# Substitutions in a minibinder against an EcoEI R protein C-terminal domain-containing protein

The target is an EcoEI R protein C-terminal domain-containing protein from a Bacillota bacterium.

Target sequence: MIHLAREDVLRGLERFRSIAKQDFLASNLTGNPDFWAAQAAARREQYDRLIEAIQESGVSGAVEQAIEWYNELPPLHEEPEFGKPDARGKKQALEVFFKAVGIDRRTIRDARDQKAARM

Starting minibinder: SEPMYRALIAAYSNRIEDAAEAYGDELKDIMREFRRIKRRYAGDSREKARRLEELYRRMLRELQ

Predicted complex (target, then binder):
């Protein structure tokens, strides 16, 4: 299930956060700077929350928390272009994190079903 | 490790694709190289991740 040592995951998250910072700085060159900046800022914030979760509860605890955050996100497939940049950024960060730790969609789906929450 | 390289590939690919949507034809050469890297290194996640990182850094330099 968890395939990486804690240090490797933390190093990866720091790289992802750095990428988000660079996208934030580049957002002013886009045709919609507010959207791209908010999306990038949300990714950066989400990576910070994941780093803190690992420091407090280890990788396994952070995964459990990340699944909860992911399942709380609003549906985005019907969202208009440029709608909800914060939620889009959070989703992007969480999905990158799941890839980095080797979590598949079945594991996320099983946790949601156990919670029995519907949005 | 393989999961981490796949995550890096996704992270850089998403950024390059978002930038192409935002900047249009300004990134035409970047997008050509992006598609080439995806084709040529499909079976080598470590090298693909490394080349996409280099392309991302080149993209940022060109946008300054």
């Amino acid at each position: 299930m968890i395939h990486l040592a804690r240090e490797d995951v933390l190093r990866g998250l720091e790289r992802f956060r750095s990428i988000a910072k660079q996208d934030f700085l580049a957002s002013n060159l886009t045709g919609n700077p507010d959207f791209w900046a908010a999306q990038a800022a949300a990714r950066r914030e989400q990576y910070d929350r994941l780093i803190e979760a690992i420091q407090e509860s280890g990788v396994s605890g952070a995964v459990e928390q990340a699944i909860e955050w992911y399942n709380e996100l609003p549906p985005l497939h019907e969202e208009p272009e440029f709608g909800k940049p914060d939620a889009r950024g959070k989703k992007q960060a969480l999905e990158v994190f799941f890839k980095a730790v080797g979590i598949d969609r079945r594991t996320i789906r099983d946790a949601r079903d156990q919670k029995a929450a519907r949005m | 490790s393989e999961p981490m390289y796949r995550a890096l590939i996704a992270a850089y690919s998403n950024r390059i694709e978002d930038a192409a949507e935002a900047y249009g034809d300004e990134l035409k050469d970047i997008m050509r190289e992006f598609r080439r890297i995806k084709r040529r290194y499909a079976g080598d996640s470590r090298e693909k991740a490394r080349r996409l990182e280099e392309l991302y850094r080149r993209m940022l330099r060109e946008l300054q």

All structures and effects on binding described here are computed, not measured.

## Helix 1 opposite target W36, A100 and I19

Step 1 tests D18N, which ranks lower than the starting sequence. Binder D18, in helix 1, rests against target W36, whereas the variant cannot be placed reliably on the target. Asparagine keeps the shape of aspartate but drops its charge, so the carboxylate may matter here.

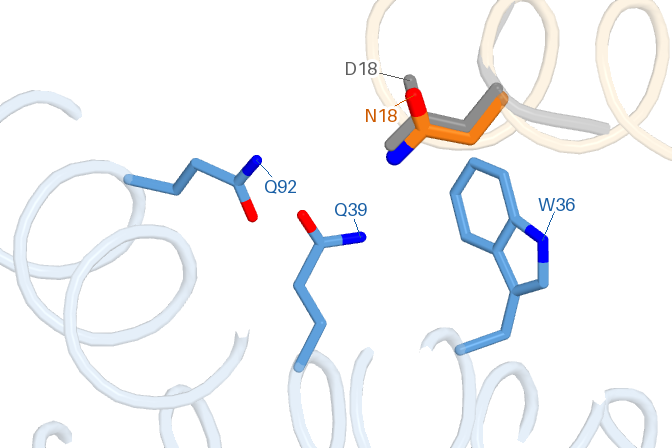
D18N overlaid on the parent pose near target W36, Q39 and Q92, with the old side chain gray, the new one orange and target residues blue. The close-ups each come from a single predicted structure, whose polar contacts are dashed; the discussion ignores those that don't recur across predictions.

In step 2, A7H with Y12F reduces predicted binding. In the parent sequence, the best design so far, binder A7 lies against target K99 and A100, and binder Y12 against target I19. The variant gains an imidazole and loses a hydroxyl, but its binding mode is uncertain and the effects cannot be separated.

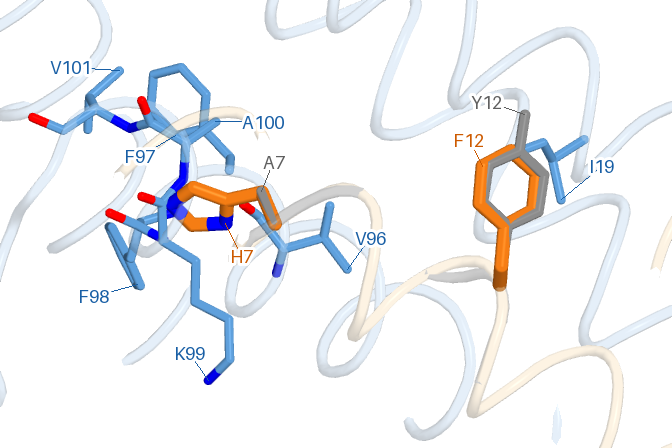
A7H and Y12F overlaid on the parent pose, with target I19, V96, K99 and A100.

Step 3 pairs A7S with R15V and underperforms in silico. Binder R15 in helix 1 contacts target I19 and forms a salt bridge with target D23, although it also sits near the like charge of target R43. Valine cannot interact with D23 in this way, and serine makes position 7 more polar. Either could explain why no dependable complex emerges.

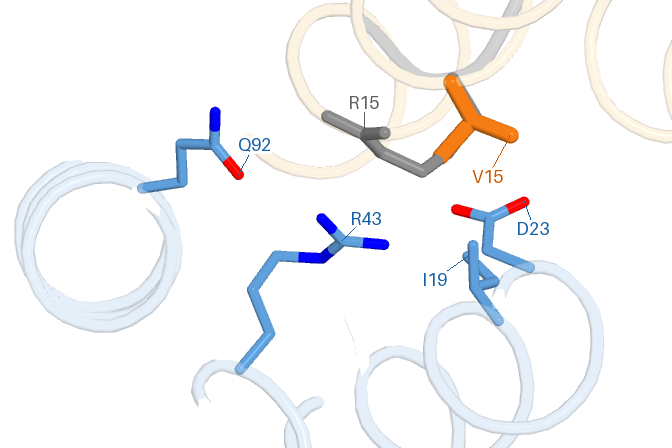
R15V overlaid on the parent pose, with target I19, D23 and R43.

The A7W and R15Q substitutions of step 4 are predicted to destabilize the complex. Tryptophan may crowd the space beside target K99 and A100, while glutamine gives up the charge pairing with target D23. The modelled arrangement is too uncertain to distinguish these explanations.

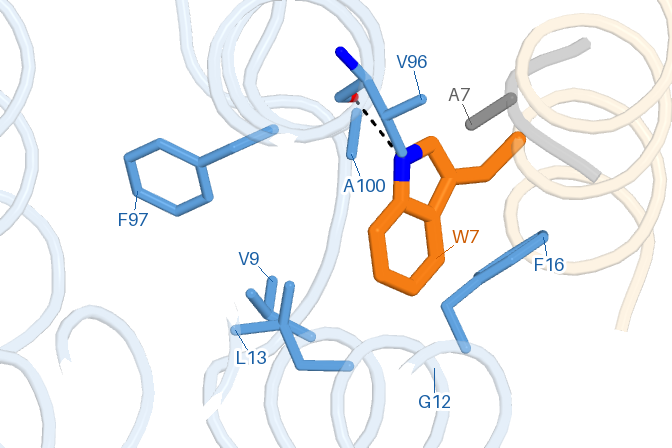
A7W with target G12, F16, V96 and A100.

Y12P, in step 5, ranks lower and leaves the binder without a well-defined position. The substitution removes the ring that meets target I19. Proline also lacks a backbone amide hydrogen, so it probably distorts helix 1.

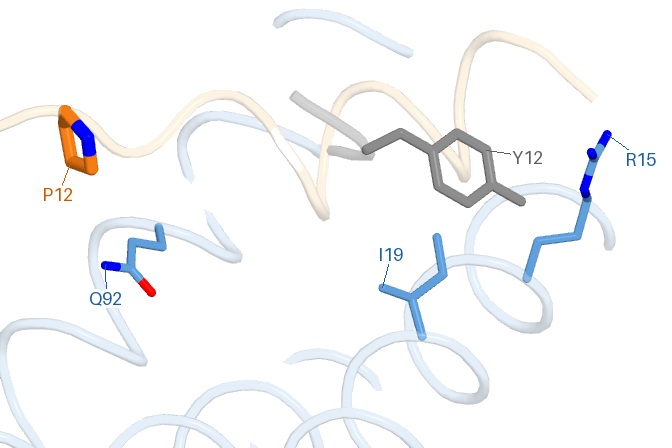
Y12P overlaid on the parent pose, with target R15, I19 and Q92.

## Contacts around target F16, I19 and W36

Step 6 combines L8F and Y56L, and predicted binding is reduced. Binder L8 lies against target R15 and F16. Binder Y56, in helix 3, contacts target I19 and hydrogen-bonds to its backbone and to target D23. Leucine has no hydroxyl for such bonds, but the bulkier F8 may also contribute, and no reliable pose is available to decide.

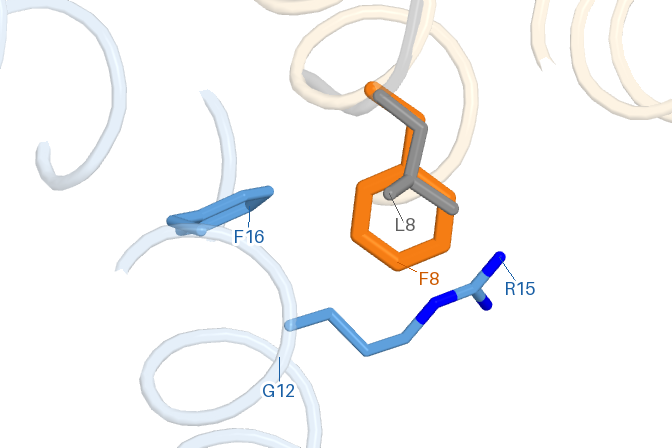
L8F overlaid on the parent pose, with target G12, R15 and F16.

In step 7, M4Y underperforms the parent sequence in silico. Binder M4, near the start of helix 1, fits against target G12 and A100. A flexible methionine probably adapts to this surface better than a rigid ring, though the variant's own contacts are unresolved.

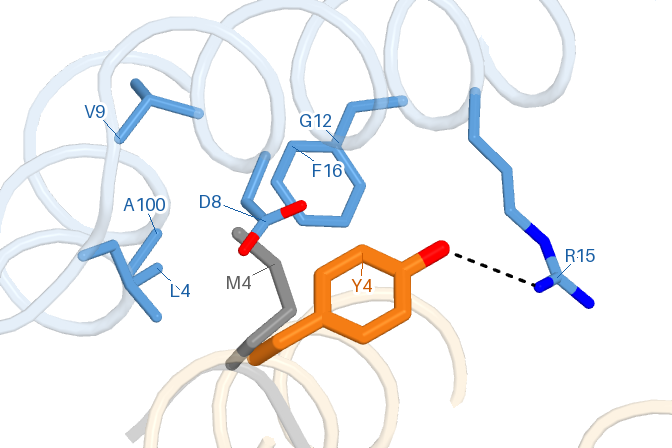
M4Y with target G12, F16 and A100.

Step 8 introduces A11H, which is predicted to destabilize the complex. Binder A11 faces the hydrophobic target residues F16 and V96. Histidine is larger and more polar, and a poor match to this patch could explain why the variant finds no convincing placement.

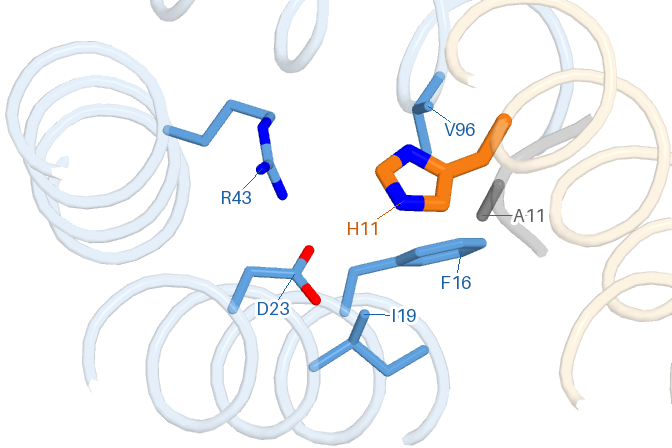
A11H with target F16, I19 and V96.

With D18Y in step 9, the design ranks lower. An aromatic side chain might seem suited to the neighbouring target W36, yet no trustworthy complex is predicted. Both replacements of binder D18 remove its charge, which again suggests a role for the acid.

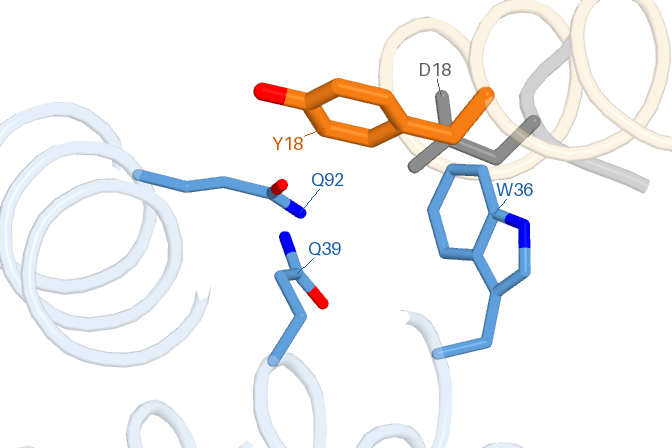
D18Y overlaid on the parent pose, with target W36, Q39 and Q92.

Step 10, A11V, leaves predicted binding essentially unchanged. Valine retains the contacts with target F16 and V96 and reaches target I19. However, binder R15 loses its contact with I19, and binder Y56 its hydrogen bond to the I19 backbone. These changes may offset each other, and the parent sequence is kept.

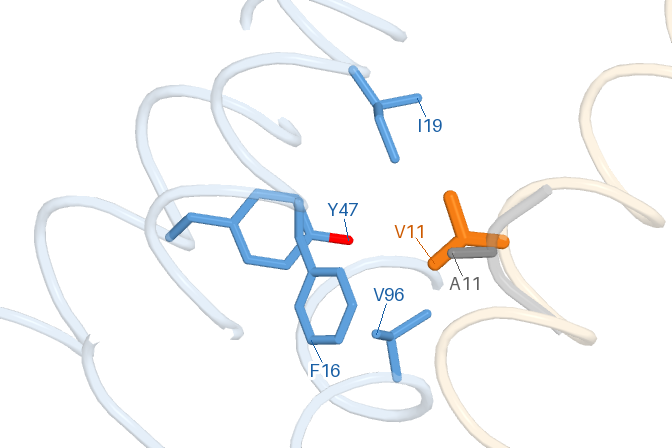
A11V with target F16, I19 and V96.

## The binder termini and the margins of the interface

In step 11, P3L ranks level with the parent sequence and is not carried forward. Binder P3 only grazes target K99, A100 and G102, while leucine settles against G102. Farther along helix 1, binder D18 exchanges its contact with target W36 for a hydrogen bond to target Q92, and binder A19 meets W36 instead. The rearrangement brings no clear predicted gain.

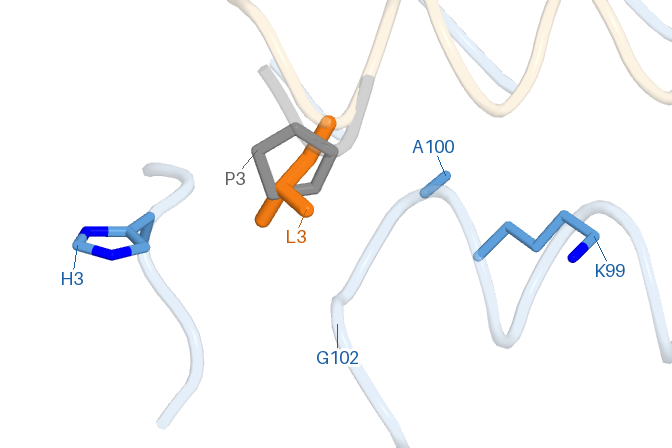
P3L with target K99, A100 and G102.

A7I and L63H together reduce predicted binding in step 12. Isoleucine adds branched bulk opposite target K99 and A100, and histidine replaces a helix 3 leucine that only brushes target L29. The variant's placement is uncertain. Every A7 variant so far ranks lower, but each carries a second substitution, so the need for alanine is unproven.

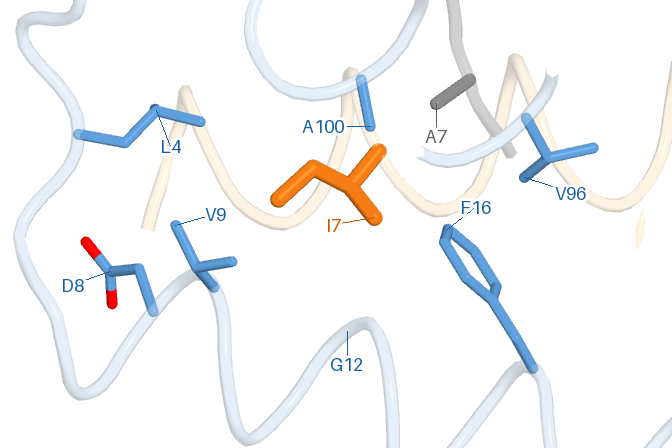
A7I with target F16, V96 and A100.

Step 13 tests S1G, which is neutral in silico and is not retained. Binder S1, in the N-terminal loop, makes only glancing contact with target L4, and glycine makes no persistent contact. This terminus appears to contribute little.

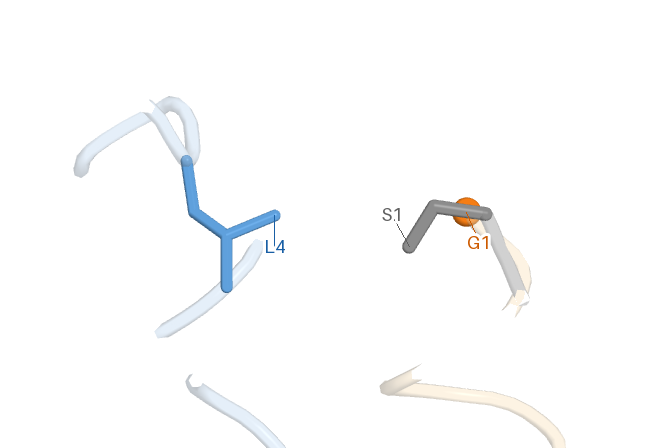
S1G with target L4.

For Y23R with Y56L, in step 14, the ranking falls. Binder Y23, at the end of helix 1, lies against target L29 and T30 and hydrogen-bonds to the backbone of target A26. The variant replaces this ring with a flexible cation and also removes the Y56 hydroxyl from beside target I19 and D23. It has no settled binding mode, and neither substitution can be singled out.

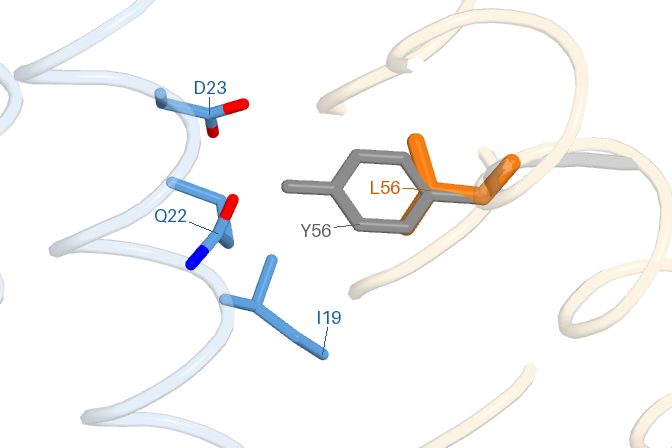
Y56L overlaid on the parent pose, with target I19, Q22 and D23.

## The surface spanning target D23 and V96

Step 15 combines L8M with R15I and is predicted to destabilize the complex. Methionine changes the shape presented to target R15 and F16, while isoleucine leaves target D23 without its salt-bridge partner. Either may be responsible, as the variant's contacts cannot be assigned with confidence.

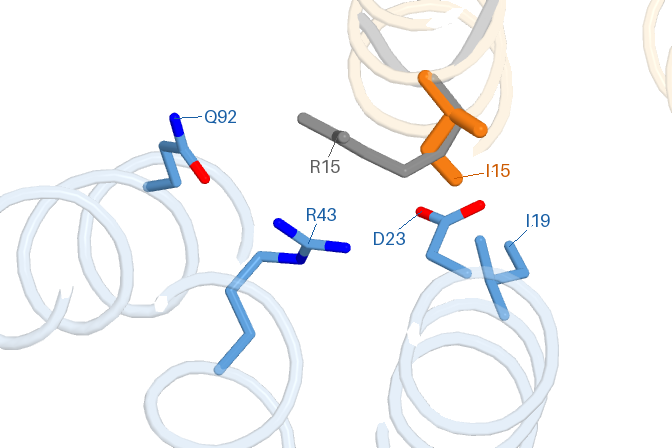
R15I overlaid on the parent pose, with target I19, D23 and R43.

In step 16, A10L ranks far higher and becomes the parent sequence. Binder A10 in helix 1 reaches only target K99, whereas leucine also covers target E95 and V96. It probably buries V96 together with the aliphatic portions of the two charged side chains. Binder D18 also gains a hydrogen bond to target Q92, and binder A19 a contact with target W36. Both appeared with P3L to no clear benefit, which points to the leucine's own packing as the main cause.

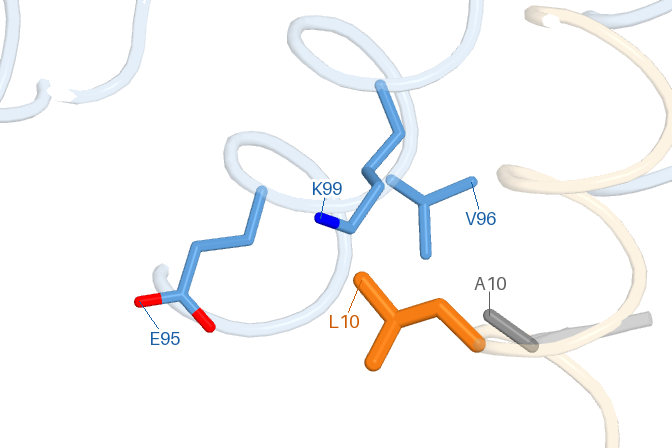
A10L with target E95, V96 and K99.

Step 17 adds R15S and E26K, and predicted binding is improved, so both join A10L in the parent sequence. Binder R15 gives up its contact with target I19, its salt bridge with D23 and a hydrogen bond to Q39. Serine instead hydrogen-bonds to target D23 and places no positive charge near target R43. Position 26, in helix 2, has no lasting target contact as either glutamate or lysine.

Nearby, binder A22 gains contacts with target P33 and F35, and binder Y23 trades a hydrogen bond to the target L29 backbone for one to T30. A short hydroxyl side chain may let helix 1 seat better than arginine, valine, glutamine or isoleucine does. However, position 15 is never changed alone, and E26K could contribute indirectly.

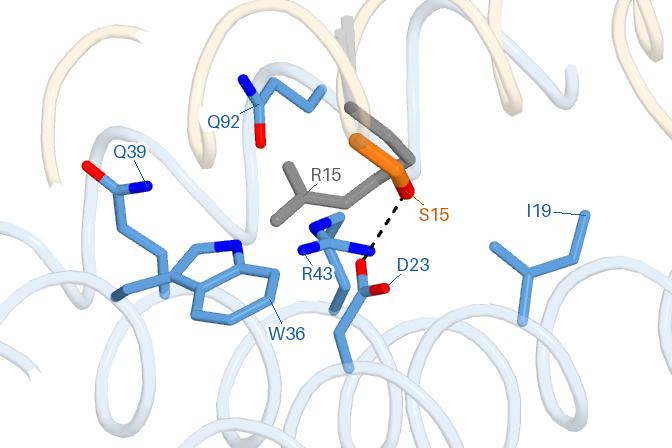
R15S with target I19, D23, Q39 and R43.

The L10H and E21N pair of step 18 underperforms by a wide margin in silico. Histidine at position 10 keeps target V96 and K99 but loses E95. Binder E21, in helix 1, now lies against target F82 and forms a salt bridge with target R88, and asparagine abandons both for target W36.

Binder D18 also loses the salt bridge it makes with R88 in the parent sequence. Contacts of binder A19 with target W36 and binder A22 with target P33 disappear, while binder D18 and Y23 meet target W36 and L29, respectively. Poorer hydrophobic packing and lost charge pairing are both plausible causes.

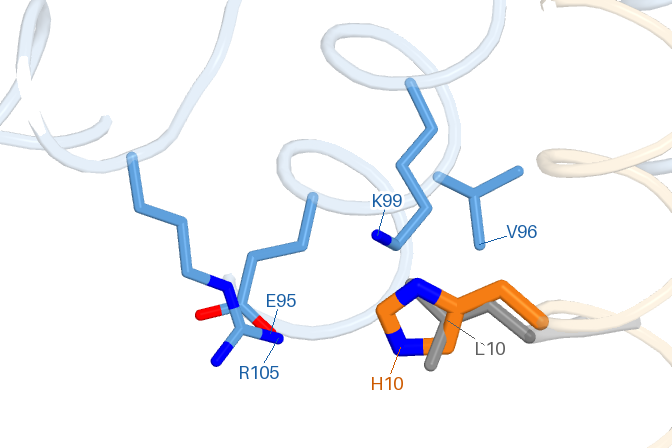
L10H with target E95, V96 and K99.

In step 19, Y56I sharply reduces predicted binding. Binder Y56 extends from helix 3 to target I19, Q22 and D23, hydrogen-bonding to the I19 backbone and to D23. The shorter, nonpolar isoleucine holds no stable contact with the target. Helix 1 is affected too: binder D18 and E21 lose their salt bridges with target R88, A19 leaves target W36, D18 and A22 move against it, and A22 also meets target T30. This isolated substitution suggests that the tyrosine anchors the whole pose, consistent with both Y56L variants.

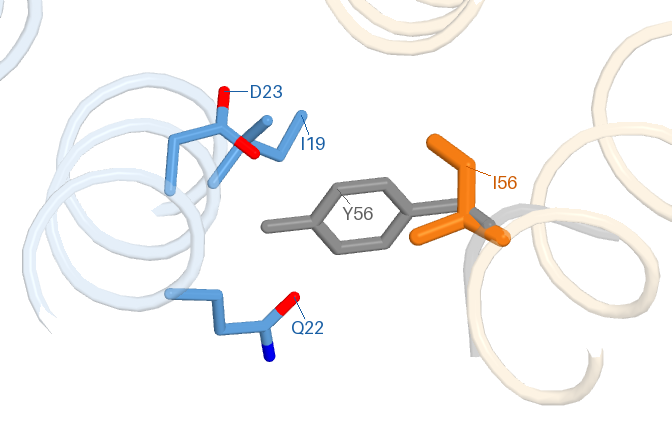
Y56I with target I19, Q22 and D23.

## The resulting interface

The best design is that of step 17, carrying A10L, R15S and E26K. It ranks far higher than the starting sequence, and its interface is predicted with confidence.

Final sequence: SEPMYRALILAYSNSIEDAAEAYGDKLKDIMREFRRIKRRYAGDSREKARRLEELYRRMLRELQ

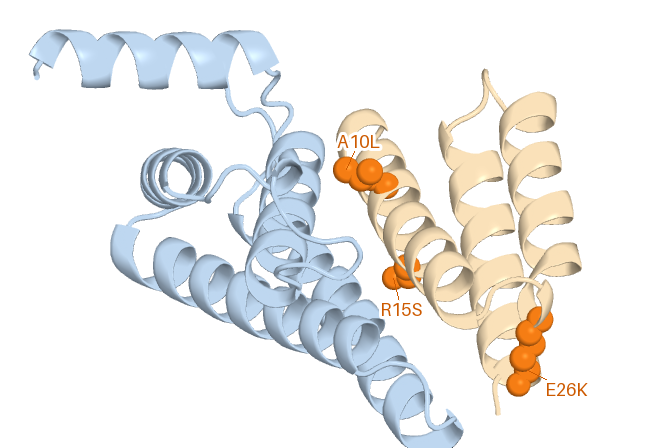
The final complex, with the target pale blue, the binder pale orange and side chains that differ from the start as orange spheres.

The predictions favor a binder whose first helix lays nonpolar side chains along target G12, F16, I19, V96 and A100. Leucine at binder position 10, against target E95, V96 and K99, gives the clearest predicted gain. Around it, the best design keeps flexible M4, small A7, aliphatic L8 and aromatic Y12, while position 11 accepts alanine or valine.

At target D23, the predictions favor hydroxyl groups: tyrosine at binder position 56 and, less certainly, serine at position 15, which avoids a positive charge near target R43. Acidic residues at binder positions 18 and 21 complement target R88. Small A19 and A22, together with Y23, fit the region of target T30, P33, F35 and W36. Helix 3 adds a salt bridge from E53 to target R15 and contacts from L60 and L63 to target Q22 and W36, respectively.

The predictions disfavor proline in the middle of helix 1, tyrosine at position 4, histidine at position 11, removal of the acid at position 18 and an aliphatic replacement for Y56. The substitutions tried at positions 1 and 3 make little predicted difference.